A binder for this site on the molybdopterin synthase sulfur carrier subunit from Cerasicoccus faces a mixed surface: it must cover exposed aromatic and aliphatic side chains while accommodating nearby charges of both signs.

Target sequence: MKSVTMLYFAQLSAQAGCAEERWETDVSSLQELFAELKQQHTWTLSLNKVRFARNDAFCAADESFDDGDVLAIMPPMSGG

Starting minibinder, 84 residues: PFSEKEKKKLDKLYKKIEKIIDKYVGSEVMKKFLKRMAKILFDSLIEGDEEEAEYLKNFLPNALIGTSPNAEEFAEEIKEVLNE

Here is the predicted structure of the unmutated complex.
């Protein structure tokens, strides 16, 4: 069980009802984490439209993350 | 290439962005993240990474939409600095 700090922006934060939350999960990759969050917050954006950052650095969706990480999910900006 | 004068100008603009973030954002975690994104924006401009710079120019003004009653003022202040 990992506990992470999630940061959301723009439509993702509006749909989640918060810009920041703690999230506990057993999944290993950011893409699996996105699927959990998408279900919970009823997000309409698909995985291939968002960017991830882990501990203030951009990263890929297939990367893993660790307990205590700060993870950001960022929506497309210019017609994305 | 970037002159020392141009780099000093970019550093001053970054410092203005930092102060705006401090003014509107209360969470220490969110402040740190947004300041880092602003730093990456200005580094991308120096390095000529136009796609990254364009994304972050659009991201930063809109970062508080949906989460802050002051998101519009934040966006206008950030845009004003980015257009200098």
């Amino acid at each position: 069980m990992k506990s992470v700090t999630m940061l959301y922006f723009a439509q993702l934060s509006a749909q989640a009802g918060c810009a920041e939350e703690r999230w506990e999960t057993d999944v290993s990759s950011l893409q699996e984490l996105f699927a959990e969050l998408k279900q919970q917050h009823t997000w309409t954006l698909s995985l291939n439209k968002v960017r991830f950052a882990r501990n203030d650095a951009f990263c890929a969706a297939d990367e893993s993350f660790d307990d205590g990480d700060v993870l950001a999910i960022m929506p497309p900006m210019s017609g994305g | 290439p970037f002159s020392e004068k141009e780099k000093k100008k970019l550093d001053k603009l970054y410092k203005k962005i930092e102060k705006i973030i401090d003014k509107y954002v209360g969470s220490e975690v969110m402040k740190k993240f947004l300041k880092r994104m602003a730093k990456i924006l200005f580094d991308s401009l120096i390095e000529g990474d136009e796609e990254e710079a364009e994304y972050l120019k659009n991201f930063l003004p809109n970062a508080l939409i949906g989460t802050s009653p002051n998101a519009e003022e934040f966006a206008e202040e950030i845009k004003e600095v980015l257009n200098e």

All structures and binding effects described here come from computation, and none has been measured. Each mutant is built on and compared with the reference, the best design so far, and its mutations carry forward only if it becomes the new reference. Mutations always refer to the binder.

Problem: How does S27N+V29A+F33M compare with the starting design?

Solution: It scores below that reference. Binder N27 keeps the hydrogen bond to target E20, but A29 loses target V70, and M33 loses target D56 and M74. Salt bridges to target D56 and R51 also disappear. Thinner coverage by helix 2 may contribute.

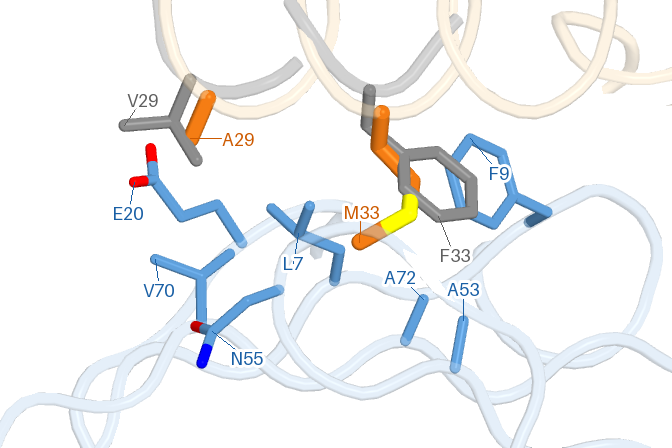
F33M and V29A near target L7, F9 and V70, with old side chains gray, new ones orange and target residues blue. Throughout, dashed lines are the polar contacts of just the one model drawn; only those that persist from model to model count as bonds in the text.

Problem: What does E52R+T67S do?

Solution: This mutant is a better predicted binder and becomes the reference. Binder R52 still lies against target F58, while binder E51 takes over the salt bridge to target R51. The smaller S67 withdraws from target S13 and A19, and binder I65 gains a backbone hydrogen bond with target A10. Either mutation could be responsible.

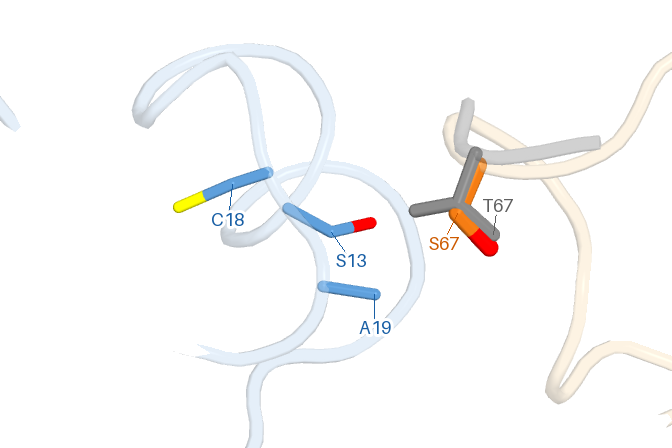
T67S beside target S13, C18 and A19.

Problem: How does M30L+K32Y+N58D fare?

Solution: It underperforms in silico. Binder L30 keeps target F9 but loses L7 and A19, and neutral Y32 cannot retain the salt bridge to target D56. New hydrogen bonds from binder D58 to target S78 apparently fail to compensate.

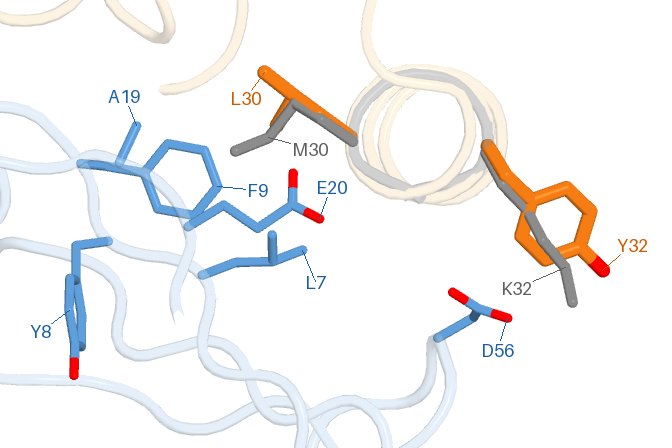
M30L and K32Y with target L7, F9, A19 and D56.

Problem: What follows from F33L+E51D+N58V?

Solution: A much weaker binder is expected. Binder D51 preserves the salt bridge to target R51, and V58 still meets target M77. Leucine at binder position 33, however, no longer reaches target A53, D56 or M74, suggesting that this patch needs a broader side chain.

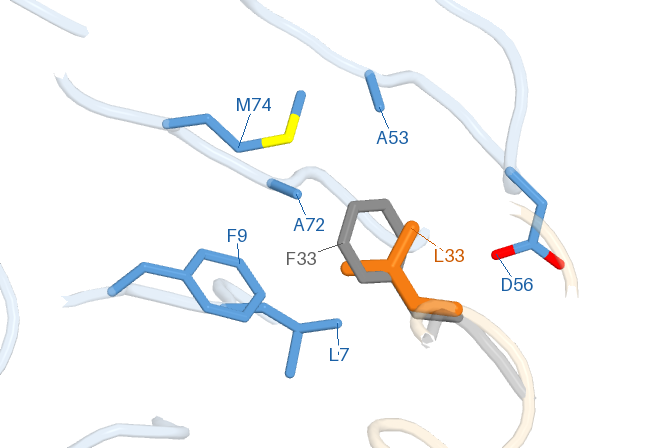
F33L among target L7, F9, A53, D56, A72 and M74.

Problem: What is the effect of Y55D+L56Y?

Solution: The pair is predicted to destabilize the complex greatly. Binder D55, on helix 3, forms a salt bridge with target R51 but gives up tyrosine's contacts with target M74 through M77, and binder E51 loses its own bridge. Y56 stays on target F58. An ion pair seems a poor substitute for aromatic packing here.

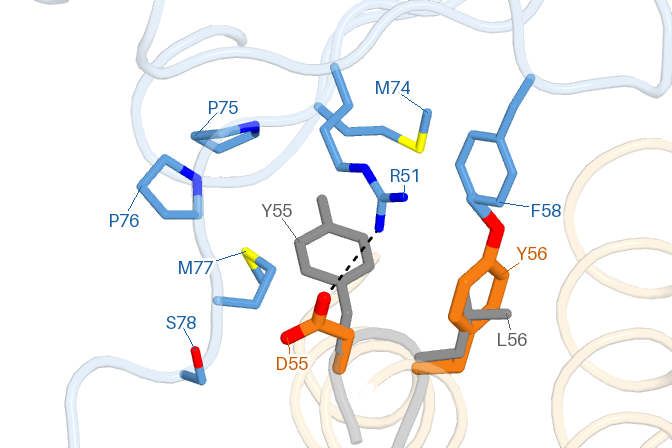
Y55D and L56Y near target R51, F58, M74 and M77.

Problem: Where does V29W+I65T land?

Solution: It scores below the reference. Bulky W29 exchanges target L7 for T5 while keeping V70. In the binder's loop, T65 loses the backbone hydrogen bond to target A10, a reminder that side-chain changes can disturb main-chain contacts.

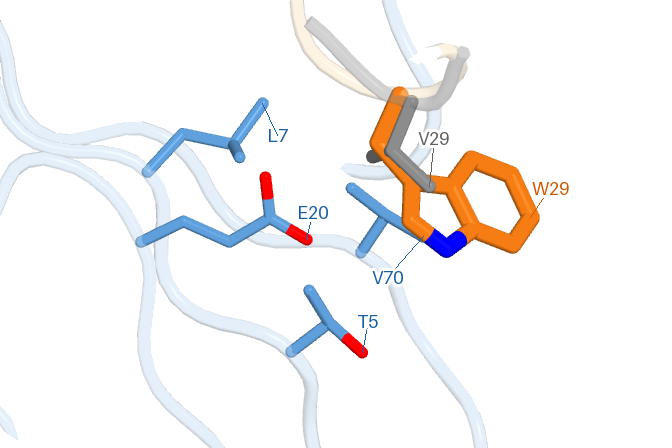
V29W with target T5, L7, E20 and V70.

Problem: What happens with K32E+R36L?

Solution: The result is a far poorer predicted binder. Both original side chains are positive and touch target D56. L36 still does, but E32 loses the salt bridge and has no steady partner. Replacing positive charge with negative beside an aspartate is probably unfavorable.

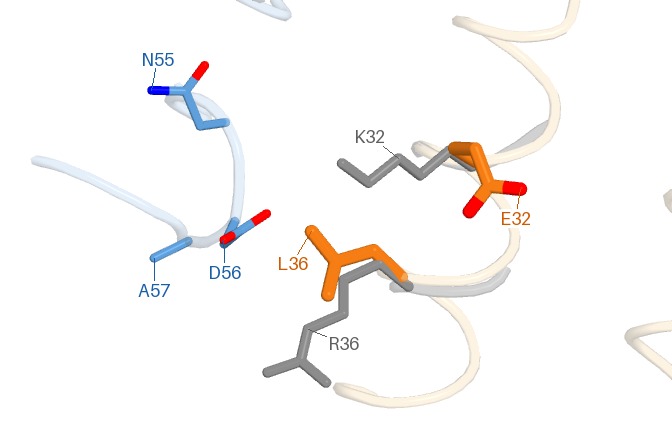
K32E and R36L near target N55, D56 and A57.

Problem: How does V29A+L41Y+Y55F perform?

Solution: It outperforms the reference in silico and replaces it. Binder F55 gives up target P76, M77 and a hydrogen bond to the P75 backbone, but keeps R51 and M74 and adds F58. A29 only grazes target L7, and position 41 still makes no lasting target contact. Packing between aromatic rings may help, although no mutant isolates Y55F.

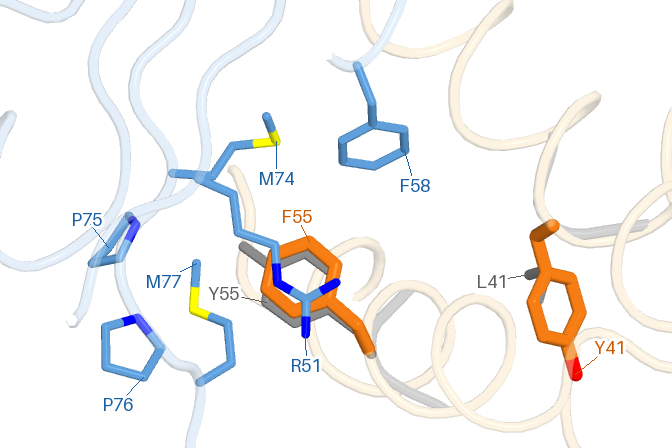
Y55F and L41Y, shown with target R51, F58, M74 and P75.

Problem: What comes of M37I+L56H+K79N?

Solution: It scores far below the new reference. Binder I37 loses target D56, H56 puts a more polar group against target F58, and position 79 stays off the interface. Binder E51 also loses its salt bridge. A poorer fit around target F58 is one possible cause.

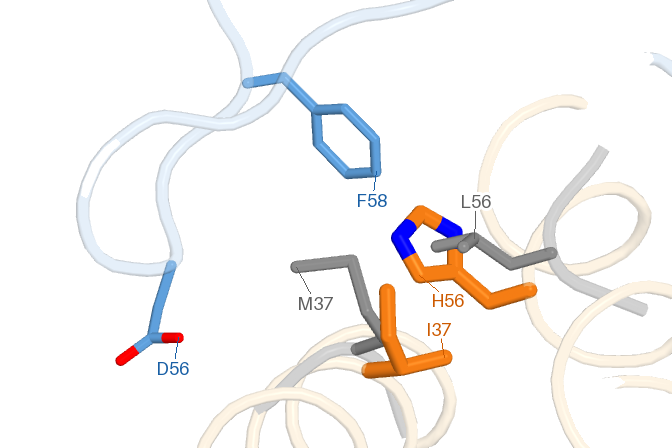
M37I and L56H beside target D56 and F58.

Problem: What does F55R+S67Q change?

Solution: It is expected to be a much weaker binder. Binder R55 abandons target F58 and M74 and brings positive charge close to target R51, which probably repels it. Q67 gains a hydrogen bond to the backbone of target Y8, but binder I65 loses its bond to target A10.

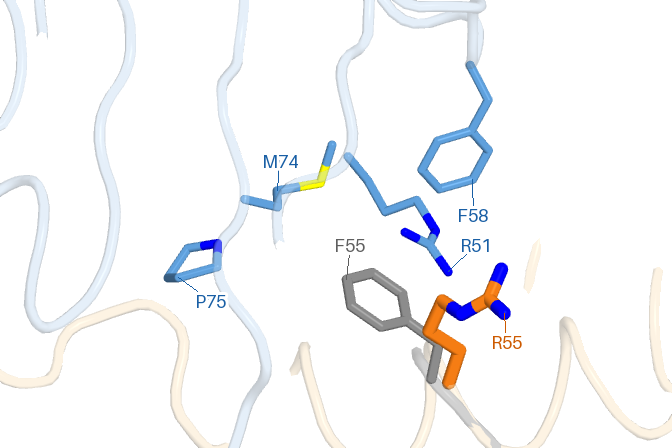
F55R near target R51, F58 and M74.

Problem: How does S27Y+F33M+I40N compare?

Solution: This mutant underperforms badly in silico. Binder Y27 loses the hydrogen bond to target E20, M33 loses target F9, D56 and M74, and polar N40 rests on hydrophobic target F58. Methionine again covers less than phenylalanine, though all three mutations may contribute.

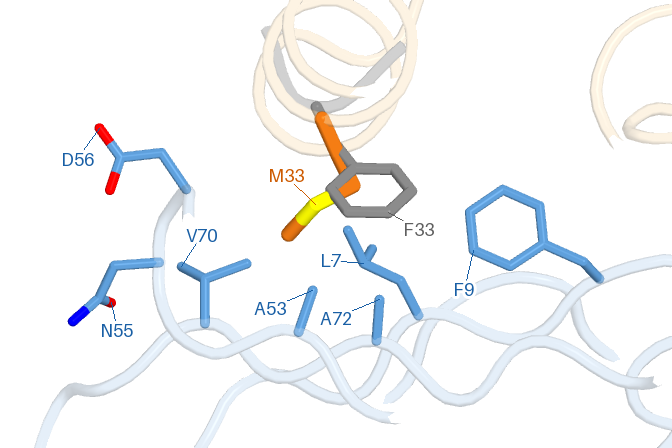
F33M among target L7, F9, A53 and A72.

Problem: What is the outcome of R52A+F55N?

Solution: It is a poorer predicted binder. Both positions let go of target F58, and N55 touches target M77 in place of R51 and M74. Binder L56 also leaves target F58, so uncovering that ring plausibly carries a cost.

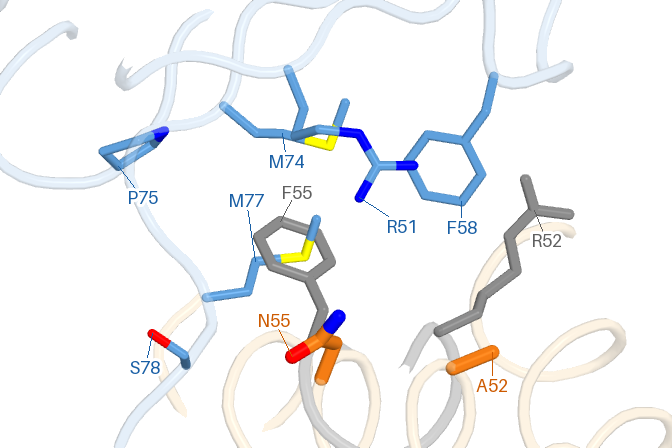
R52A and F55N with target R51, F58, M74 and M77.

Problem: Where does F33Y+F59L+A63R stand?

Solution: It scores far below the reference. All three original residues touch target F9, so the mutations alter one hydrophobic cluster together. The mutant cannot be placed reliably on the target, leaving no new contacts to explain the result.

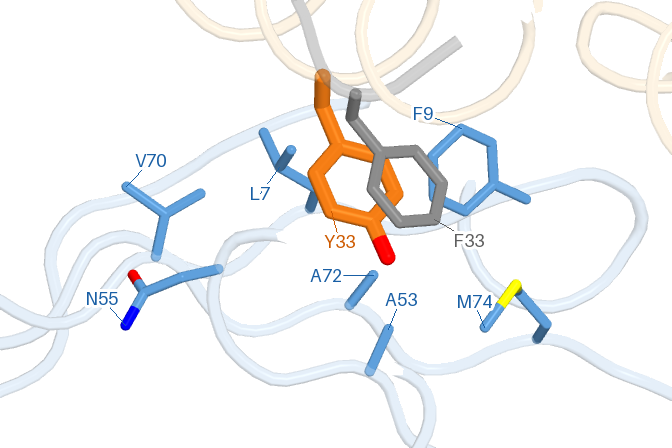
F33Y with target L7, F9, A72 and M74.

Problem: What happens with A29R+K32H+G66L?

Solution: It scores about level with the reference, which stays. Binder R29 takes over the salt bridge to target D56, while H32 offers it a hydrogen bond. L66 settles against target A10 and A14, but binder I65 loses its backbone bond to A10. Gains and losses may cancel.

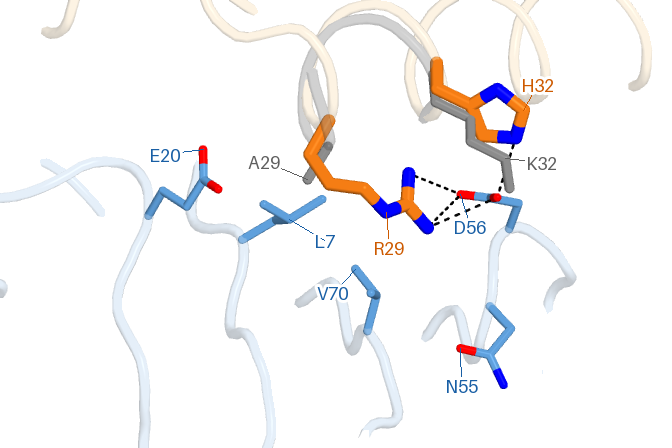
A29R and K32H near target D56 and V70.

Problem: How does N62V+A63L fare?

Solution: These mutations are predicted to destabilize the complex severely. Binder V62 gains packing against target M77 and L63 keeps target F9, yet binder I65 loses both its packing and its backbone bond with target A10. The new side chains may displace the loop.

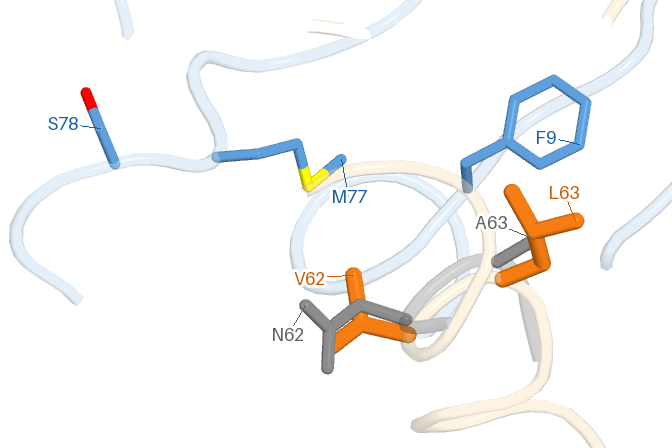
N62V and A63L beside target F9, M77 and S78.

Problem: What does M37H+F55Y+F59R do?

Solution: It gives a far poorer predicted binder. Binder F59 lies against target F9, M74 and M77, whereas R59 merely brushes that region. H37 adds a hydrogen bond to the backbone of target D56, and Y55 trades target M74 for M77. Since earlier references tolerate Y55, a charge facing the hydrophobic patch is a likelier culprit.

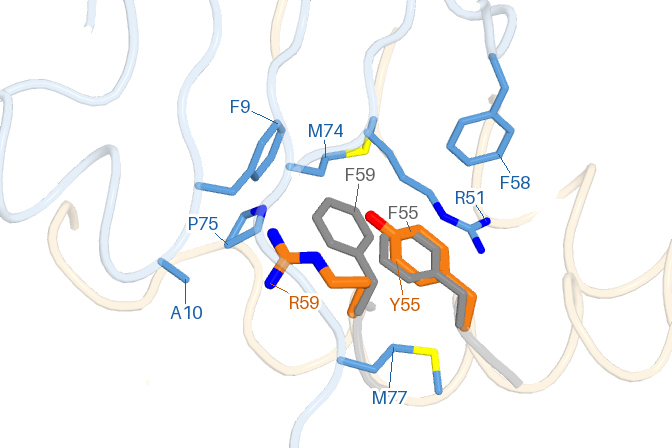
F55Y and F59R with target F9, R51, F58, M74 and M77.

Problem: What follows from I40L+L56V+F59L?

Solution: The mutant underperforms in silico. Binder V56 and L59 keep their target partners, and L40 makes firmer contact with target F58, so local contacts explain little. Binder I65 does lose its packing and backbone bond with target A10, which may matter.

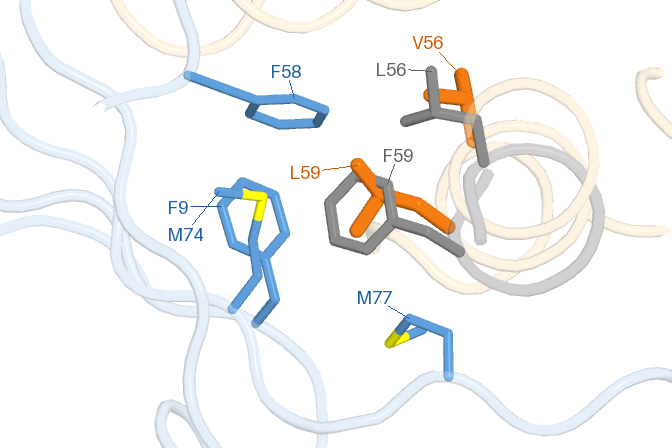
L56V and F59L near target F9, F58, M74 and M77.

The best design overall carries V29A+L41Y+E52R+Y55F+T67S. It scores far above the start, and its interface is predicted with confidence.

Final sequence: PFSEKEKKKLDKLYKKIEKIIDKYVGSEAMKKFLKRMAKIYFDSLIEGDEERAEFLKNFLPNALIGSSPNAEEFAEEIKEVLNE

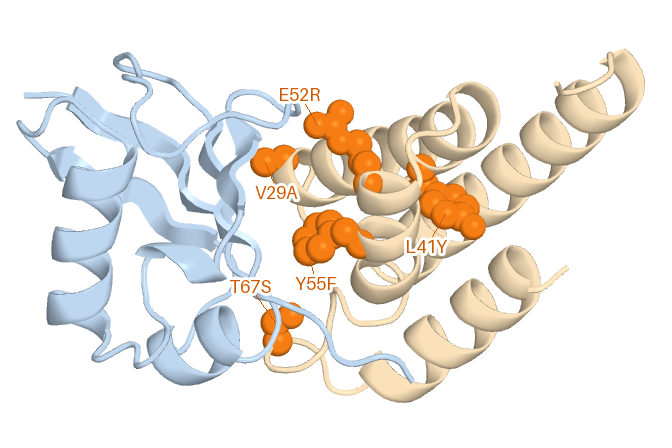
The final complex, with the target pale blue, the binder pale orange and side chains that differ from the start as orange spheres.

The predictions favor an aromatic core on the binder: F33 spread across target L7, F9, A53, A72 and M74; F59 against target F9, M74 and M77; and F55 against target R51, F58 and M74. Hydrophobic side chains complete it, with binder M30 on target L7 and F9, and binder M37 and L56 on target F58.

At the rim, they favor complementary partners: a positive side chain such as binder K32 for target D56, binder E51 for target R51, and a hydrogen-bond donor such as binder S27 for target E20. They also favor a loop with small A63 that lets the binder's I65 backbone pair with target A10.

Because mutations arrive in groups, individual preferences remain inferences. With that caution, the predictions argue against shrinking the core rings, replacing them with polar or charged groups, crowding the loop around binder positions 62 and 63, and placing like charges beside target R51 or D56.